The binder covered a patch of β-strands, flanking loops and short helices on a PTS EIIA type-1 domain-containing protein from Selenomonadaceae. Much of this surface was hydrophobic, with charged and polar side chains scattered among the nonpolar ones. The structures are models, and every effect described here comes from a computed assessment of the interface that no experiment has confirmed.

Target sequence: MSKHRYESLPKRQFYIDKTQKVVIINVRFKGVTVRQALPRSLRRAQAYGDVCFLLHRKVVFRMSFLQIFKRGPQAKHPKEVRENVVYAPVEGELIPLGQVDDEAFASGSLGNGCAIRPTDGTVYAPVSGTVKMVFPTGHAVGIVSTAGMELLIHVGLNTVEMNGAGFHALVSAGQTVQVGVPLLTFDRAKIREAGYDSTVIMVVGNDKDFPPFQMRPSRTVAAMAEAFSF

Starting nanobody: QVQLQESGGGLVQPGGSLRLSCAASGSILTIFIMGWYRQTPGNQRELVATIRFFDSTKYADSLKGRFTISRENAENTVYLQMNSLKPEDTAIYYCKYLLTTSRGSFHDYWGQGTQVTVSS

This is the structural model for those sequences.
Amino acid sequence: MSKHRYESLPKRQFYIDKTQKVVIINVRFKGVTVRQALPRSLRRAQAYGDVCFLLHRKVVFRMSFLQIFKRGPQAKHPKEVRENVVYAPVEGELIPLGQVDDEAFASGSLGNGCAIRPTDGTVYAPVSGTVKMVFPTGHAVGIVSTAGMELLIHVGLNTVEMNGAGFHALVSAGQTVQVGVPLLTFDRAKIREAGYDSTVIMVVGNDKDFPPFQMRPSRTVAAMAEAFSF
Amino acid sequence: QVQLQESGGGLVQPGGSLRLSCAASGSILTIFIMGWYRQTPGNQRELVATIRFFDSTKYADSLKGRFTISRENAENTVYLQMNSLKPEDTAIYYCKYLLTTSRGSFHDYWGQGTQVTVSS
């Protein structure tokens, strides 16, 4: 039984079964099958516009289904999540916030935090919480953690000027996320070609509501390595 | 171009109340911080209150409990409710927004200021 035609979809399966004398509308999505046997007479297909419509929709659905199953980034959940740790949202070189070449970030006007010079283009949730905001251009996301931390994750410097080119948000405002869930992707080559710095910046706007942050030493990190604790 | 317009200042007796408003207009993408600062002659501007886009607030310690910051997102407007006013609150009050436009990074924008006078 399939409930879903357009979602992450258990639901309707359309299967071309070459062993049968009829066309079976089986859609295999996560192993769920919906079936209807149709006569092989194509003349009846016109009398039952459903068959032609279903076959046309089946081709369109299969193309859309394959696009949906085309891989997006997979989650990178830490084995043991510690509540006092903020994890690195992207693979790259972890650096102190003061090394960021932007006065608003480096001065602490937007809060304390850290930055990463990325070597990959997927940003993961550094904490579990609720997505508060996704910037319209897709280059930045705001999360309120389960501990109440107000995190801004900002990809690049001045990248708002790219008007979304090369950025794809994977979450929506109001969505609950676990640490390690993909939040957005970005195209490092496109950022470089446009003349911008791709450094990923993570700041906590209400940093003074928490114990002083202890950043881990600057180093190369995988995504979801420990970035700082509090 | 982004412009900030304060209103609501004026003359008030000690113990009275005023509500300041600051509206932002222009090509605005995102407002990250809205805030109020005040300045007396010969002194630097001092923080009164801020509100961030997550709705968290911060107040100068001496003013907590008498002043309340709030905002109206649909109108890009921040408010300062000032109660139990004292002569020491006499100052020029400025709003400040930290925001982005489609053409740049985060920048501070200041209003022109509004005079609050608490008669002694």

Residues are numbered sequentially along each chain, without an antibody numbering scheme. At the start, the binder's CDR1 touched target L110, F135, L152 and V160. CDR2 lay against the strands, with F54 reaching target K132, G142 to V144, E150 and L151, while CDR3 met target F105, L110 and N158. Each mutant was built on, and compared with, the best binder so far, called the incumbent.

## Mutant 1: R52D/F54L

With R52D/F54L, predicted affinity fell sharply. Binder R52 had rested against target G205, and F54 against the strands. The mutant could not be placed reliably on the target, so the charge reversal and the loss of the ring could not be judged separately. The starting design remained the incumbent.

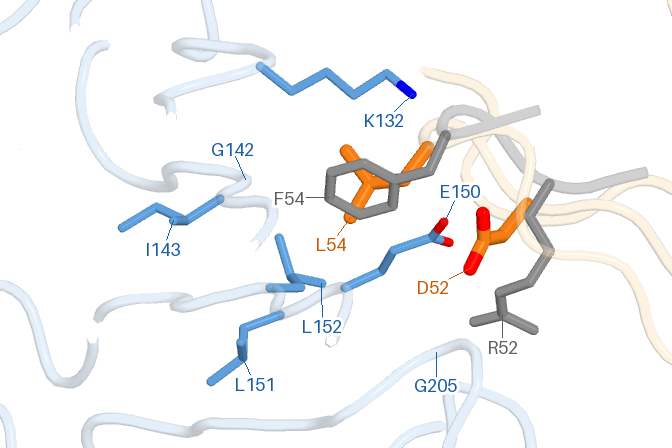
R52D/F54L near target K132, E150 and G205, with old side chains in gray, new ones in orange and target residues in blue. These views use one predicted model apiece and draw its polar contacts as dashes; some don't hold up in repeat predictions, and the text doesn't count them.

## Mutant 2: F54Y

F54Y left predicted binding essentially unchanged and was not kept. The tyrosine still met target K132, V144 and E150 but lost G142, I143 and L151. The site apparently accepted an added hydroxyl without rewarding it.

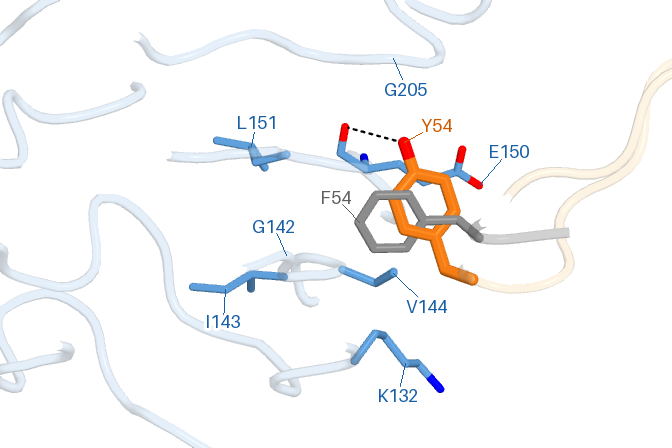
F54Y with target K132, V144 and E150.

## Mutant 3: F32Y/F54M

F32Y/F54M was expected to be a much stronger binder and became the incumbent. Binder Y32 kept target L110 and L152 and added F135, while M54 retained the phenylalanine's partners except V144. Nearby, binder D55 gained a salt bridge to target K132, and S56 a backbone hydrogen bond to target E150. Flexible methionine may have let CDR2 settle more closely, although either mutation could have driven the gain.

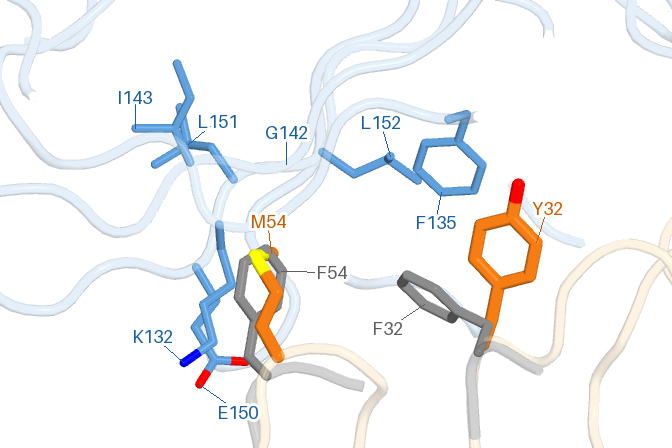
F32Y/F54M with target K132, F135, E150 and L152.

## Mutant 4: F53G/M54L

F53G/M54L was predicted to be severely damaging and was discarded. Binder F53 had covered target M133, F135 and L152, which glycine has no side chain to do, and branched leucine might fit the strands less well than methionine. With no dependable binding orientation, neither idea could be checked.

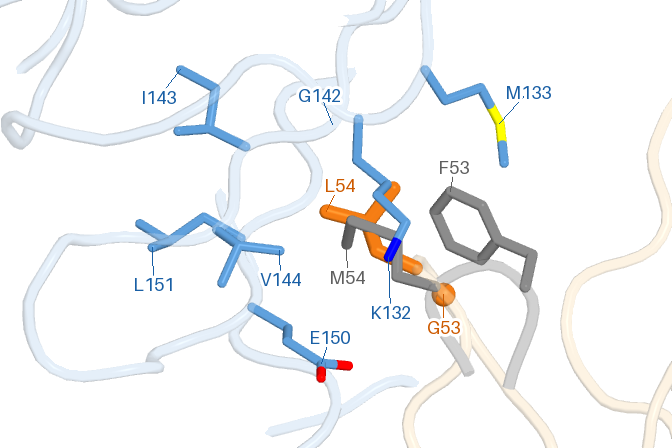
F53G/M54L with target K132, M133, V144 and E150.

## Mutant 5: L29F/F53M

Predicted affinity rose with L29F/F53M, and both mutations were carried forward. Binder L29 had touched only target V160, whereas the larger F29 also reached F135, T137 and H139. M53 held target M133 and F135 but gave up L152, which binder M54 picked up. Binder L98 lost target L110. The broader coverage by F29 was a plausible, though unisolated, source of the gain.

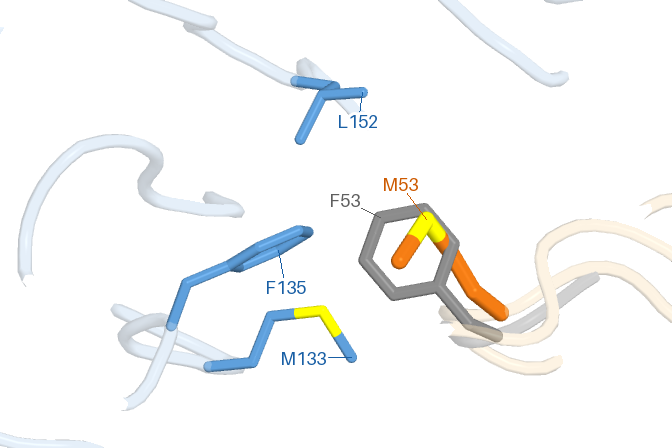
F53M with target M133, F135 and L152.

## Mutant 6: M54W/F106M

For M54W/F106M, predicted affinity decreased steeply, and the incumbent stood. Binder W54 gained target M133 but lost I143 and V144, and the D55 salt bridge and S56 backbone hydrogen bond disappeared, suggesting that the bulky ring displaced its neighbors. Binder M106 kept target A104, F105 and L110 but lost D102, and may have shared the blame.

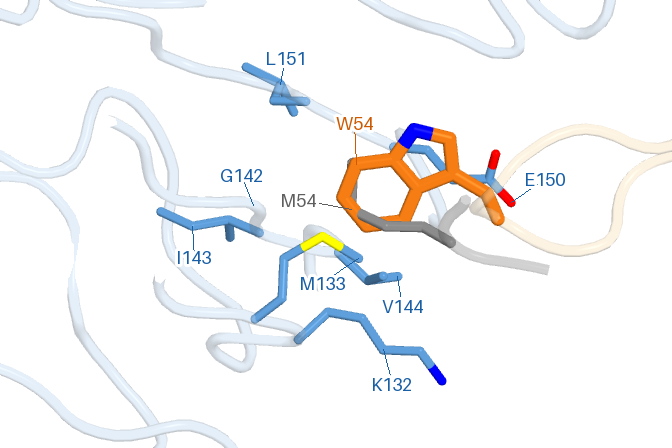
M54W with target K132, M133, I143 and V144.

## Mutant 7: S56Y

S56Y greatly reduced predicted binding and was dropped. The small serine had hydrogen-bonded to target E150; tyrosine instead lay against target N206 and D209, hydrogen-bonding to the latter. The binder shifted, and although its R52 gained a salt bridge to target E150, D55 lost target K132 and M54 lost target V144. The ring probably could not fit the original arrangement.

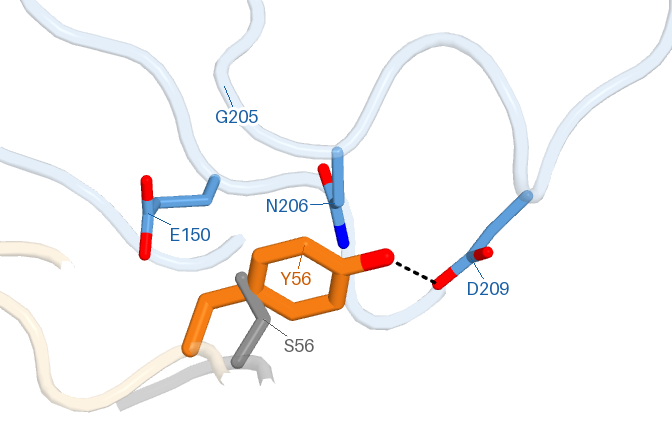
S56Y with target E150, N206 and D209.

## Mutant 8: R52K/M54F

R52K/M54F was expected to be a far weaker binder and was rejected. Binder K52 preserved arginine's hydrogen bond to the backbone of target G205. F54, however, traded target I143, V144, L151 and L152 for M133, and the D55 salt bridge and S56 backbone bond vanished again. This pattern pointed toward the rigid ring, without clearing the lysine.

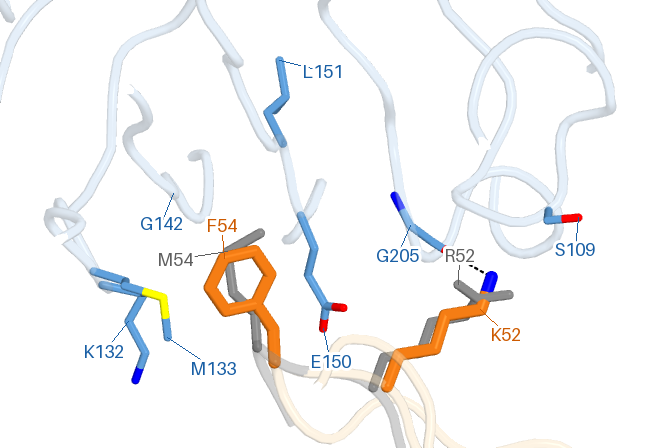
R52K/M54F with target K132, M133, E150 and G205.

## Mutant 9: S56T/G104I

S56T/G104I brought a large fall in predicted affinity, so neither mutation was kept. Despite its hydroxyl, binder T56 lost the hydrogen bonds to target E150. Binder G104 had only grazed the surface; isoleucine met target D102 and made a backbone hydrogen bond to target N158. Meanwhile, binder F29 lost target T137 and V160, and M54 lost target L151. Either β-branched residue could have disturbed the fit.

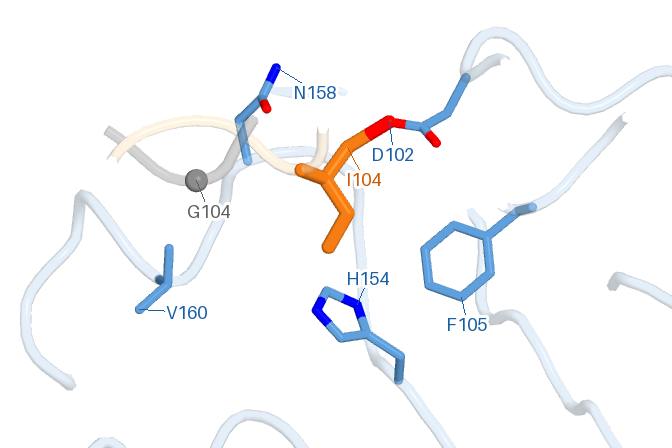
G104I with target D102, N158 and V160.

## Mutant 10: K58E

K58E was predicted to be advantageous and gave a new incumbent. Binder K58 had made no lasting contact, whereas glutamate formed a salt bridge with target K208. Placing a negative charge beside that lysine was the likely benefit. Elsewhere, binder L98 regained target L110, and M54 lost target L152.

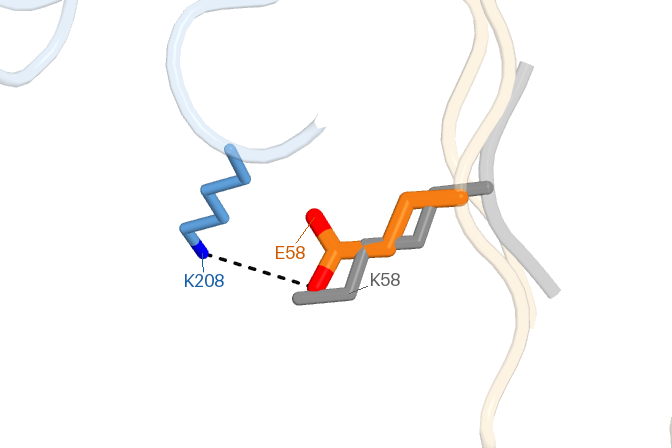
K58E with target K208.

## Mutant 11: T100L/F106W

With T100L/F106W, predicted affinity increased, and the pair joined the incumbent. Binder T100 had lacked a stable partner, but leucine packed against target V160. W106 kept target A104, F105 and L110 and exchanged D102 for F135. Binder Y32 lost target F135 but hydrogen-bonded to the backbone of target L110, while R52 added target N206 and L98 added target S109. Both new side chains plausibly buried more nonpolar surface, though their shares were unresolved.

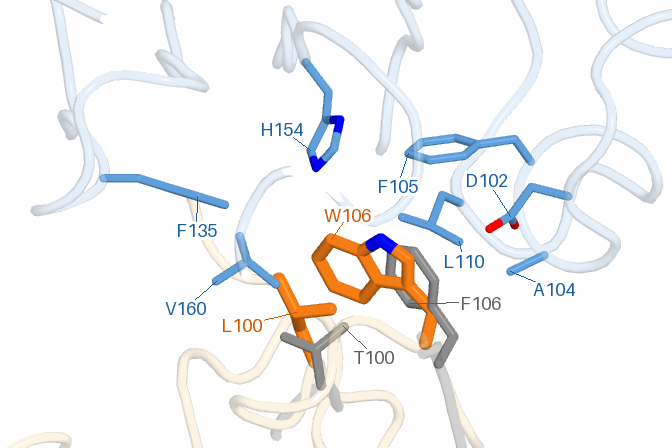
T100L/F106W with target F105, L110, F135 and V160.

## Mutant 12: W106T

Predicted affinity dropped heavily with W106T, which was not retained. Tryptophan had spanned target A104, F105, L110 and F135; threonine merely brushed A104. As the only mutation, it indicated that this hydrophobic patch needed more cover than a small polar side chain could give.

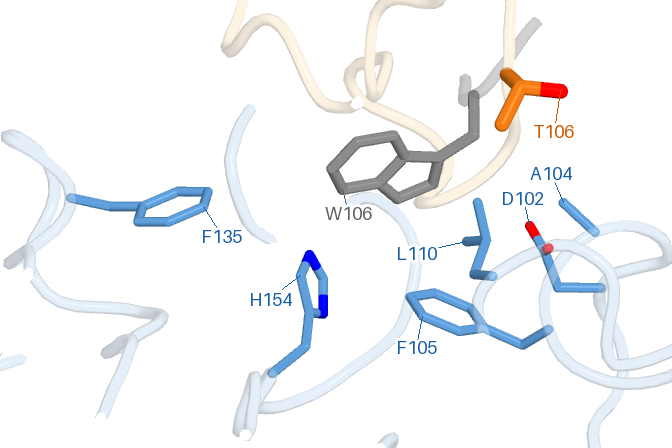
W106T with target A104, F105, L110 and F135.

## Mutant 13: Y32S/G104V

Y32S/G104V markedly reduced predicted binding and was set aside. Binder S32 scarcely reached target L110, forfeiting the tyrosine's hydrogen bond and its contact with target L152. Binder V104 gained packing against target N158 and E161. Losing the ring seemed the likelier cause, but valine may also have strained CDR3.

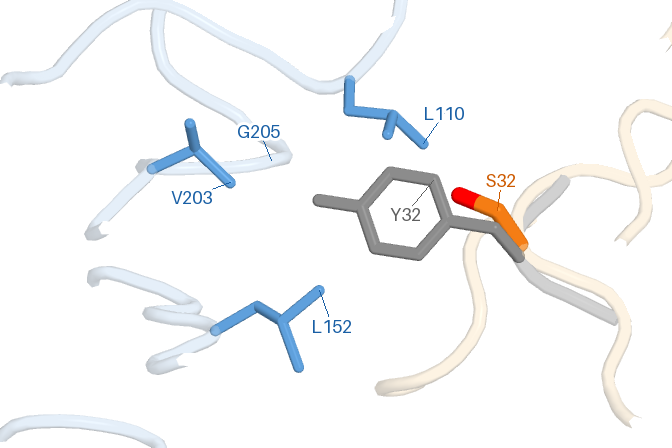
Y32S with target L110 and L152.

## Mutant 14: D55P

D55P was expected to be a weaker binder, and the incumbent held. Proline could not replace the salt bridge to target K132 and only skimmed target E150, while binder M54 lost target V144. Both the missing charge and a more constrained backbone could have contributed.

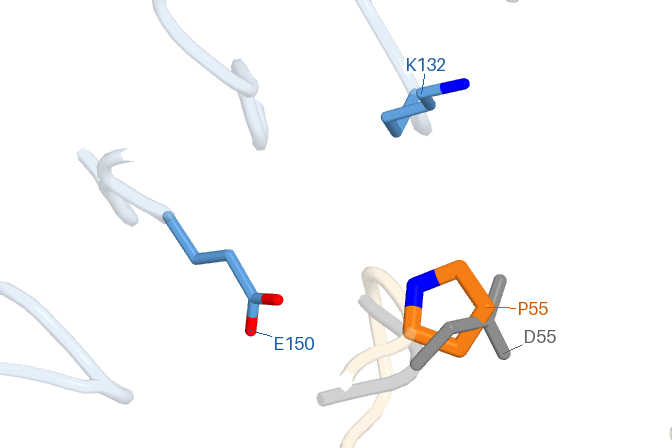
D55P with target K132 and E150.

## Mutant 15: R52K/S56G

Predicted affinity fell with R52K/S56G, and it was not adopted. Binder K52 still touched target G205 but lost the hydrogen bond there and the contact with N206. G56 kept the backbone bond to target E150 but lacked serine's side-chain bond. Either loss might explain the decline.

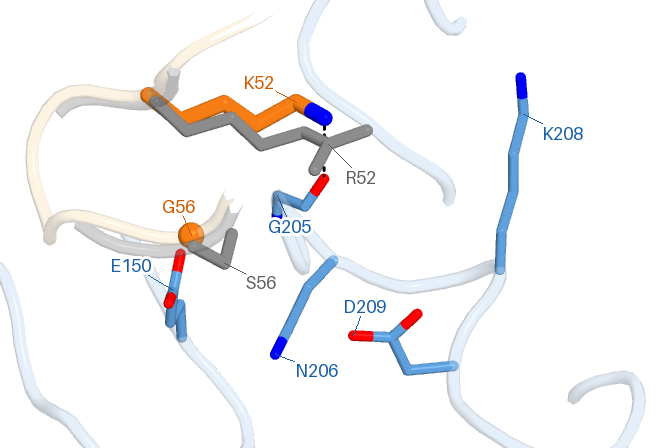
R52K/S56G with target E150, G205 and N206.

## The final design

The best design was mutant 11, carrying L29F/F32Y/F53M/F54M/K58E/T100L/F106W. Its interface was modelled with confidence, and it was predicted to bind much more strongly than the starting nanobody.

Final sequence: QVQLQESGGGLVQPGGSLRLSCAASGSIFTIYIMGWYRQTPGNQRELVATIRMMDSTEYADSLKGRFTISRENAENTVYLQMNSLKPEDTAIYYCKYLLLTSRGSWHDYWGQGTQVTVSS

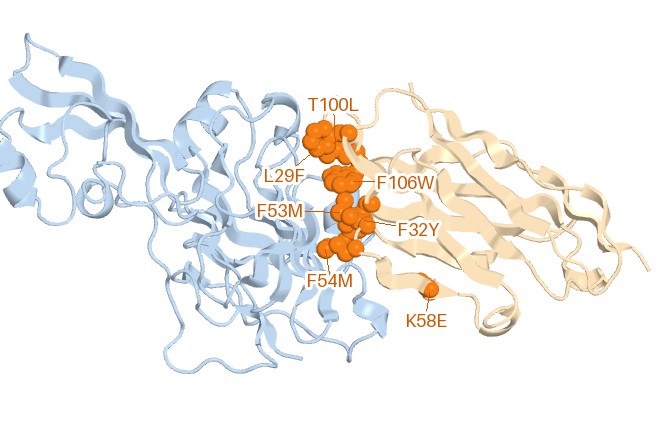
The final complex, with the target in pale blue, the binder in pale orange and side chains differing from the start as orange spheres.

## What the target wants

The predictions favored broad hydrophobic coverage of target F105, L110, M133, F135, L152 and V160. A large aromatic at binder position 106 had the clearest support. F29, Y32, M53 and L100 also suited this surface, as did flexible M54 against the strands, although each arrived in a paired mutation.

Around that core, the predictions favored acidic residues at binder positions 55 and 58, facing target K132 and K208, serine at 56 to hydrogen-bond with target E150, and arginine at 52 beside target G205.

They argued against threonine at binder position 106, proline at 55 and tyrosine at 56. Less certainly, because other mutations came with them, they disfavored very small residues at 32 and 53, β-branched residues at 56 and 104, and exchanging M54 for leucine or a ring.